The target was a DUF814 domain-containing protein from Gemmatimonadota.

Target sequence: MDIWVGRGAKSNDQLTFRESAPDDVWLHARGAAGAHVVLRWSQAERPPATDLEEAALLAAWHSRARGSAVVPVDWTRRKYVRKPRGSAPGLVVVMRADTIMARPDPISERRLRSGW

Starting binder sequence: METLSLERFGNRFKVLYTADGETRLVAEIELIGDDVRVLVFEKDPKLRKRIILFIGQFLVEYDNQ

Co-folded model of the target and the binder:
Amino acid sequence: MDIWVGRGAKSNDQLTFRESAPDDVWLHARGAAGAHVVLRWSQAERPPATDLEEAALLAAWHSRARGSAVVPVDWTRRKYVRKPRGSAPGLVVVMRADTIMARPDPISERRLRSGW
Amino acid sequence: METLSLERFGNRFKVLYTADGETRLVAEIELIGDDVRVLVFEKDPKLRKRIILFIGQFLVEYDNQ
Repeated sequence: MDIWVGRGAKSNDQLTFRESAPDDVWLHARGAAGAHVVLRWSQAERPPATDLEEAALLAAWHSRARGSAVVPVDWTRRKYVRKPRGSAPGLVVVMRADTIMARPDPISERRLRSGW
Repeated sequence: METLSLERFGNRFKVLYTADGETRLVAEIELIGDDVRVLVFEKDPKLRKRIILFIGQFLVEYDNQ
């Protein structure tokens, strides 16, 4: 599974409109500032529901709504996402979308072996 | 018990799963300019969800450093 996460308004636009294919899946937390998430999926058939759910969890974690128990995440094919002329960086219009209710539950365990 | 951990190698992080004294690579995170690429290799749905939550939380904490 190959997921890309934009980390800023300009990066979100570049990922969504320059680096994504039309049939790739686009995800974003509804009504919240946050990343555009792209699931690389170059197929006409729907991706597995588990892939969509996992990509939605990343979108929820990379949004201002991450502190909520449940975050609505909109998803669609990239080809249904439009950039209005002159719109602010990161602002898009979505022609159609479905919604996944993501639960970005914290987990307590993490280890690093190299500095970061 | 079972653990998830990270090892950093330059612009990449290896996500490692340890159980019963054995460790395997389950995902990679790559920093590419301002973007992040997440590759998940694990196939078990329960472990995959745990891996994604781990990665999501890590990336938020990393960005706050």

All structures and effects on binding described here were computed, not measured, and may be mistaken.

## Step 1: L31A + L53I

The substitutions L31A + L53I were predicted to be deleterious. In the binder's third strand, L31 had grazed target R7, which alanine did not reach. In the binder's helix, L53 had rested against target L57, P104 and I107, whereas isoleucine met P106 and I107. Binder V38 also lost target L58. The starting design remained the template.

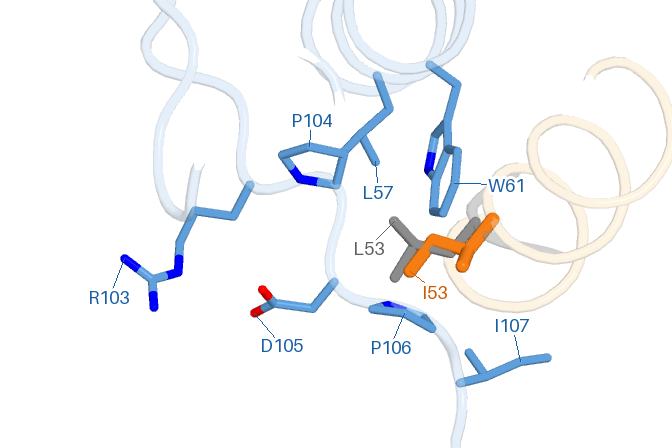
L53I near target L57, P104, P106 and I107, with the old side chain gray, the new one orange and target residues blue. Only one of the repeated predictions is pictured each time, with dashes for its possible hydrogen bonds; the text counts only contacts that most of the models share.

## Step 2: V36A + V60L

V36A + V60L was also predicted to be deleterious and was dropped. Position 36, in the binder's fourth strand, kept its backbone hydrogen bond to target V5 but lost its packing against R7. On the helix, leucine met target W61 and R66 just as V60 had. Contacts with target W4 and L58 were lost elsewhere, so shortening V36 may have loosened the strand.

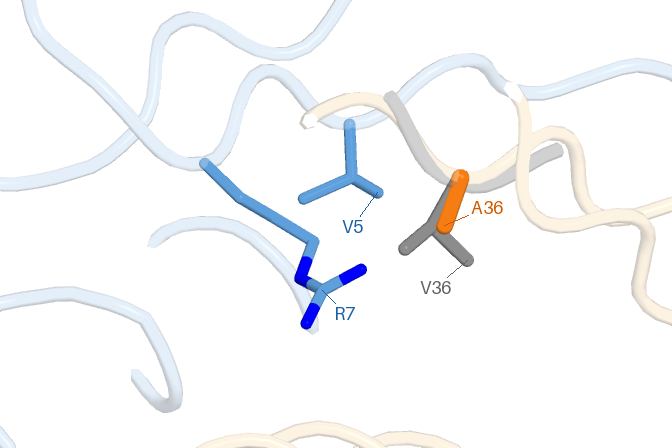
V36A beside target V5 and R7.

## Step 3: D35N + L59W

The prediction for D35N + L59W was neutral, leaving the template unchanged. Binder D35, in the fourth strand, had hydrogen-bonded to target S11 but lay near the like-charged E19. Asparagine removed that charge and bonded to E19 instead, while staying against W4. On the helix, W59 added target R7 to the existing H62 contact. These apparent gains brought no net advantage.

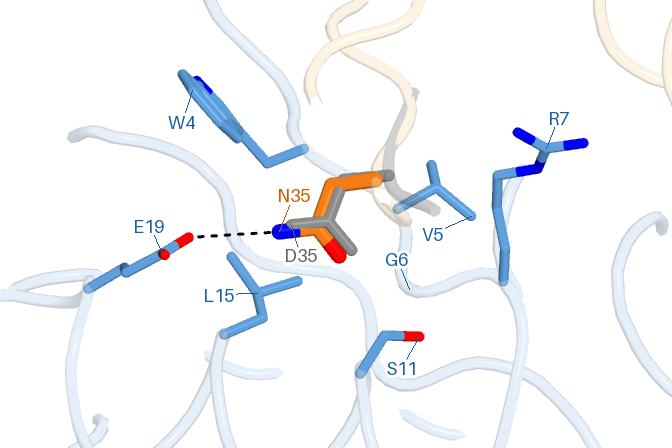
D35N among target W4, S11 and E19.

## Step 4: L31F + L53N

L31F + L53N was predicted to be beneficial and became the template. The larger ring of binder F31 lay against target R7, which leucine had only brushed. Binder N53 exchanged largely nonpolar packing for hydrogen bonds to target W61 and the D105 backbone, suggesting that a small amide suited the polar groups there. Either substitution could have supplied the gain.

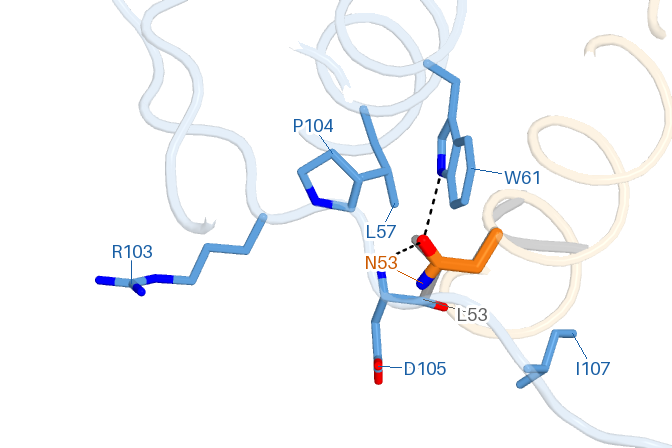
L53N near target L57, W61, D105 and I107.

## Step 5: V38A + L39F + I52Q

V38A + L39F + I52Q was predicted to be strongly deleterious and was discarded. No reliable binding arrangement emerged, so only the old contacts offered clues. Binder V38, in the fourth strand, and I52, in the helix, had both touched target L58, while binder L39 lay against target D2. Shrinking V38 and making position 52 polar may have undermined a shared hydrophobic patch.

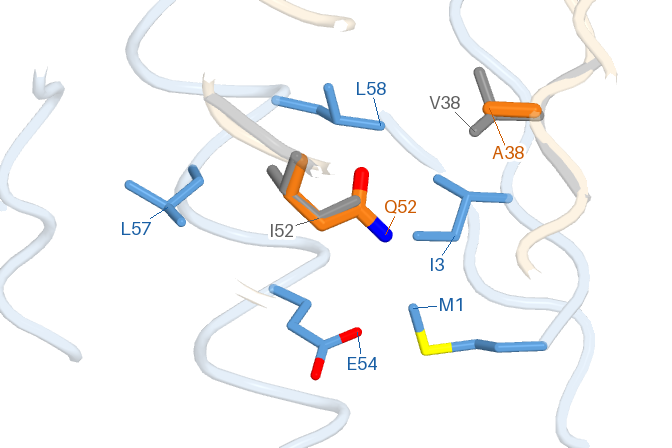
I52Q and V38A with target I3, E54, L57 and L58.

## Step 6: D35I + I52V

A beneficial effect was predicted for D35I + I52V, and both were carried forward. Binder I35 gave up the hydrogen bond to target S11 but nestled against W4, Q14 and L15. Binder V52 retained isoleucine's contacts with target E54, L57 and L58. Since removing the charge at position 35 had brought no net gain in step 3, added nonpolar packing was a plausible explanation, although V52 may also have contributed.

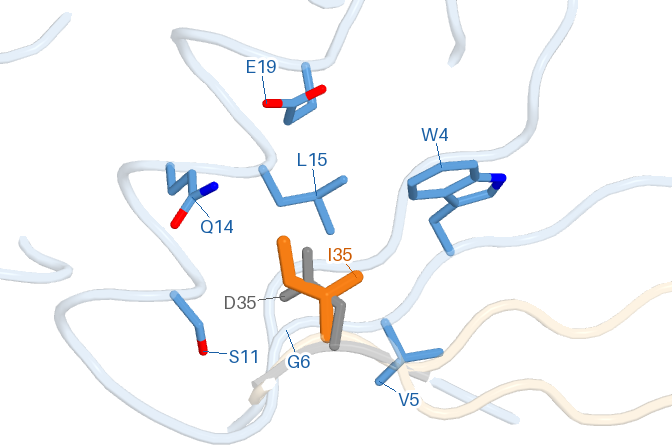
D35I among target W4, Q14, L15 and E19.

## Step 7: Y17F + G56A

Y17F + G56A was predicted to be neutral and was not kept. Position 17, in the binder's second strand, made no lasting target contact with either ring. In the helix, the methyl group of A56 reached target L58 and W61, which glycine had only skimmed. Binder V38 lost its hold on target L58, perhaps offsetting that gain.

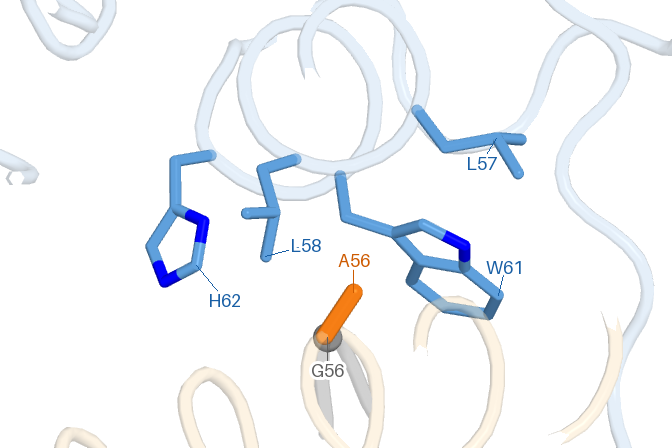
G56A beside target L58 and W61.

## Step 8: R37V + L39F + Q57T

Together, R37V + L39F + Q57T were predicted to be deleterious, and the template stood. In the binder's fourth strand, V37 still touched target W4 but could not replace arginine's salt bridge to D2; F39 met D2 as leucine had. On the helix, Q57 had contacted target W61 and P106 and hydrogen-bonded to the I107 backbone, while the shorter threonine scarcely reached W61. Either loss could have mattered.

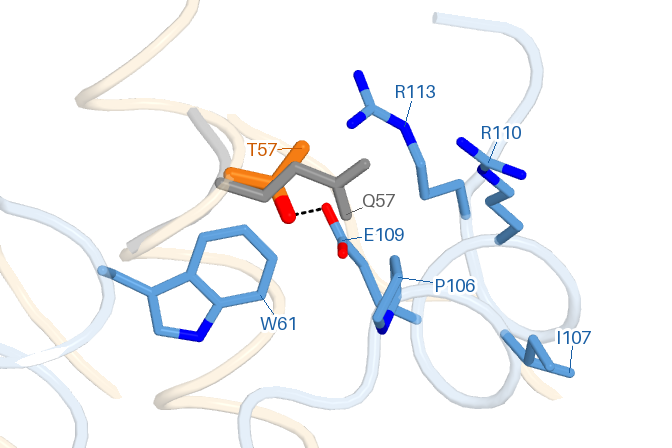
Q57T near target W61, P106 and I107.

## Step 9: T18H + V60F

For T18H + V60F the predicted effect was neutral, and neither was retained. Position 18, in the binder's second strand, stayed clear of the target. On the helix, F60 lay against target W61 and R66, the same partners as valine and, earlier, leucine. Extra bulk here appeared to offer little.

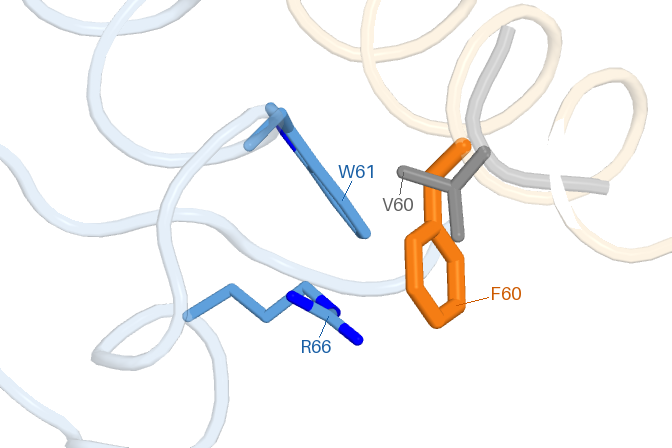
V60F against target W61 and R66.

## Step 10: M1Y + Q57W

M1Y + Q57W left the template in place, being predicted to be neutral. The binder's first residue had no stable target contact in either form. Binder W57 lost glutamine's hydrogen bond but packed against target W61 and I107. Unlike threonine, the large ring may have covered enough surface to compensate.

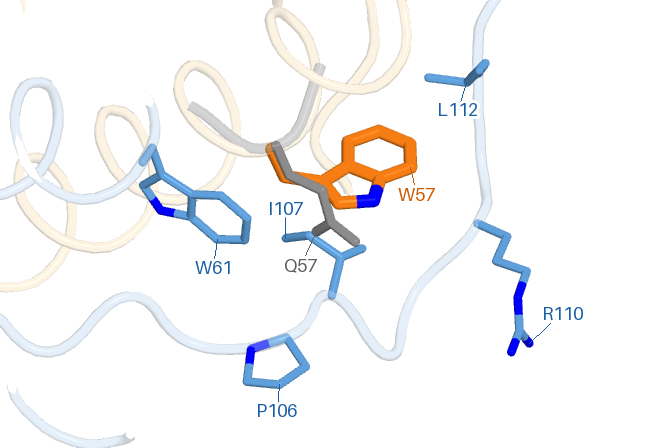
Q57W near target W61, P106 and I107.

## Step 11: R37Y + N53Y

R37Y + N53Y was predicted to be strongly deleterious and was set aside. Binder Y37 kept target W4 but, like valine before it, forfeited the D2 salt bridge. Binder Y53 touched target L57, W61, D105 and S108 and bonded to the R103 backbone, but lost asparagine's hydrogen bonds to W61 and D105. Binder I32 and I35 also parted from target W4, suggesting a disturbance of the strand side of the interface.

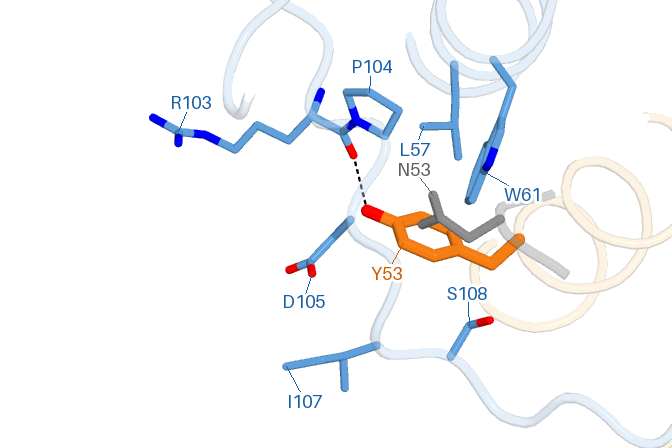
N53Y among target L57, W61, R103, D105 and S108.

## Step 12: E2L + K49Y

A neutral outcome was predicted for E2L + K49Y, so the template was unchanged. Position 2, in the binder's first strand, only grazed target E109 before and after. On the helix, Y49 rested against target L57 and hydrogen-bonded to the R103 backbone, where lysine had made only glancing contacts. The contacts did not explain the lack of benefit.

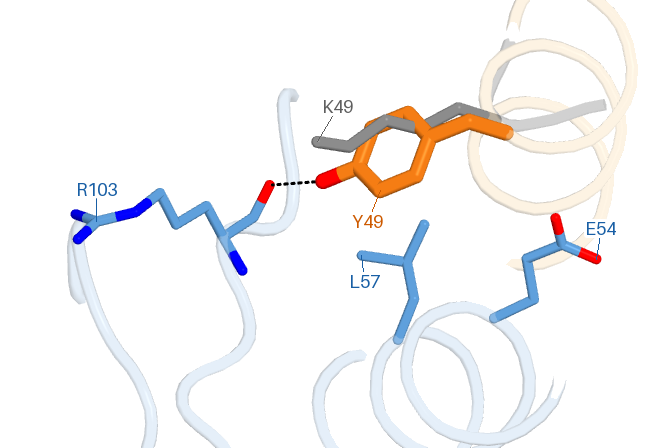
K49Y near target E54, L57 and R103.

## Step 13: D34F + D63P

D34F + D63P was predicted to be neutral and was not adopted. Binder loop residue 34 bonded to target R7 and S11 through its backbone, which phenylalanine preserved. Near the end of the helix, P63 gave up aspartate's salt bridge to target R7, and binder F31 lost R7 too. New hydrogen bonds to R7 from binder L59, Y62 and N64 may have made up the difference.

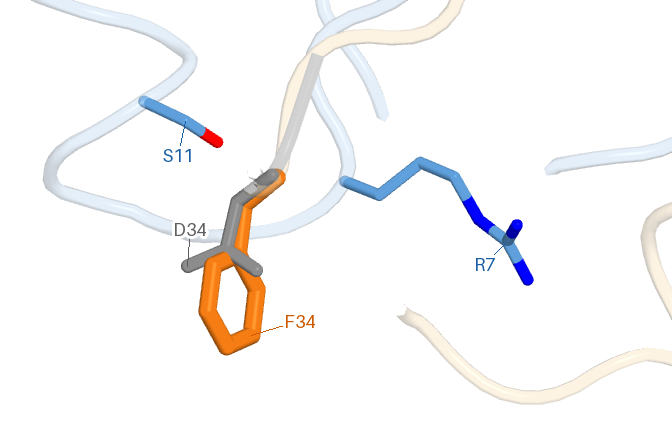
D34F beside target R7 and S11.

## Step 14: L39R + F54Y + F58L

The combination L39R + F54Y + F58L was predicted to be beneficial and became the template. Binder R39 lay against target D2, offering a complementary charge although no salt bridge appeared. On the helix, Y54 settled against target R110, whereas F54 had only brushed I107 and R111. Binder F58 had lacked a stable contact in the previous template, but leucine met target W116 through packing and a backbone hydrogen bond. Binder L59 and Y62 also gained W116, so a better seat for the target's terminal tryptophan may have helped, though no substitution was tested alone.

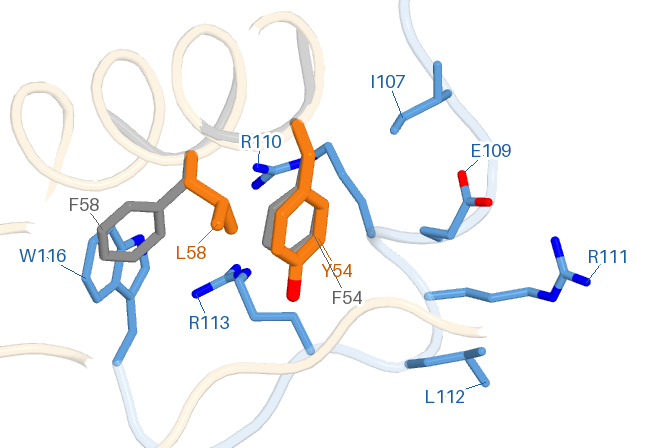
F54Y and F58L near target I107, R110, R111 and W116.

## Step 15: V26P + P45T

V26P + P45T, predicted to be neutral, was not carried forward. Position 26, in the binder's third strand, remained away from the target. Early in the helix, T45 met target T50, where proline had just skimmed E54. Small gains at target M1 and W61 came with losses, including the salt bridge from binder R50 to target E109.

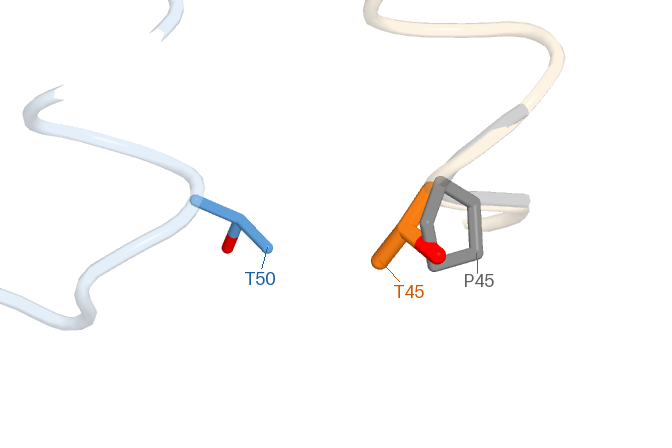
P45T beside target T50.

## Step 16: R39E + L59F + Y62P

R39E + L59F + Y62P was predicted to be deleterious and was rejected. Binder E39 withdrew from target D2, consistent with charge repulsion. Binder F59 lost target W116 and hardly touched H62, while P62 lost tyrosine's contacts with target R7 and W116. Binder L6 and F13 also let go of W116. Since tryptophan had been tolerated at position 59 in an earlier template, ring size alone was an unlikely cause; proline may have distorted the helix.

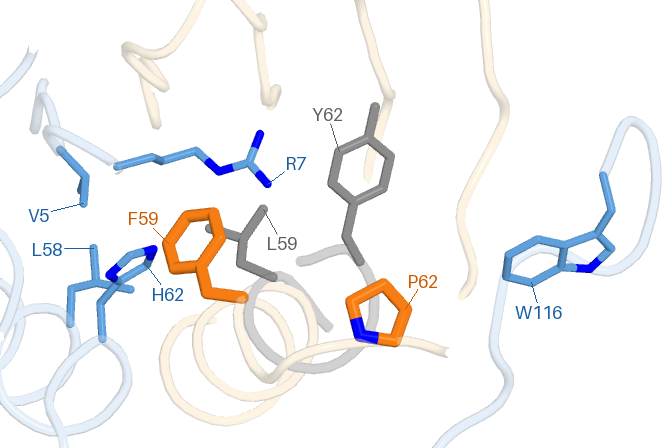
L59F and Y62P near target R7, H62 and W116.

## What the predictions favored

The best design came from step 14 and carried L31F + D35I + L39R + I52V + L53N + F54Y + F58L. It was predicted to bind far better than the start, with a confidently modelled interface.

Final binder sequence: METLSLERFGNRFKVLYTADGETRLVAEIEFIGDIVRVRVFEKDPKLRKRIVNYIGQLLVEYDNQ

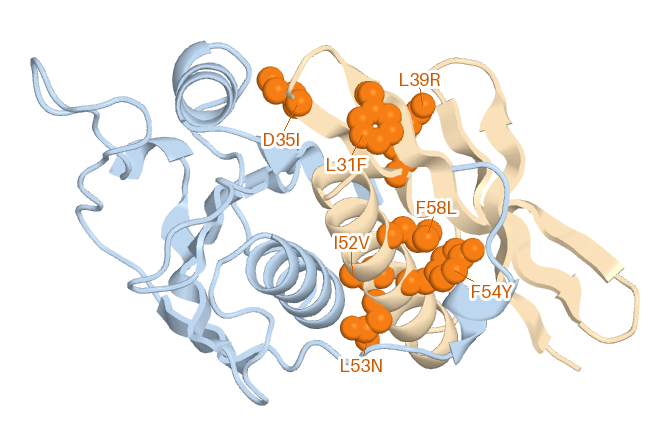
The final complex, with the target pale blue, the binder pale orange and side chains that differ from the start as orange spheres.

The predictions favored a binder strand that paired with the target's first strand, through backbone bonds from binder V36, V38 and V40 to target V5, I3 and M1. Around it, they favored an aromatic residue at binder position 31 against target R7, a branched nonpolar one at 35 against W4 and L15, and arginine at 37 and 39 near D2.

On the binder's helix, they favored a compact hydrophobic residue at 52 against target L57 and L58, a small amide at 53 for W61 and the D105 backbone, and a side chain at 57 long enough to reach W61 and I107. Binder Y54 met target R110, while binder L58, L59 and Y62 gathered around target W116 with binder L6, F13 and F31.

Because substitutions came in groups, the warnings were also inferences. The predictions disfavored alanine at binder positions 31, 36 and 38, losing arginine at 37, an acid at 39, glutamine at 52, isoleucine or tyrosine at 53, threonine at 57 and proline at 62.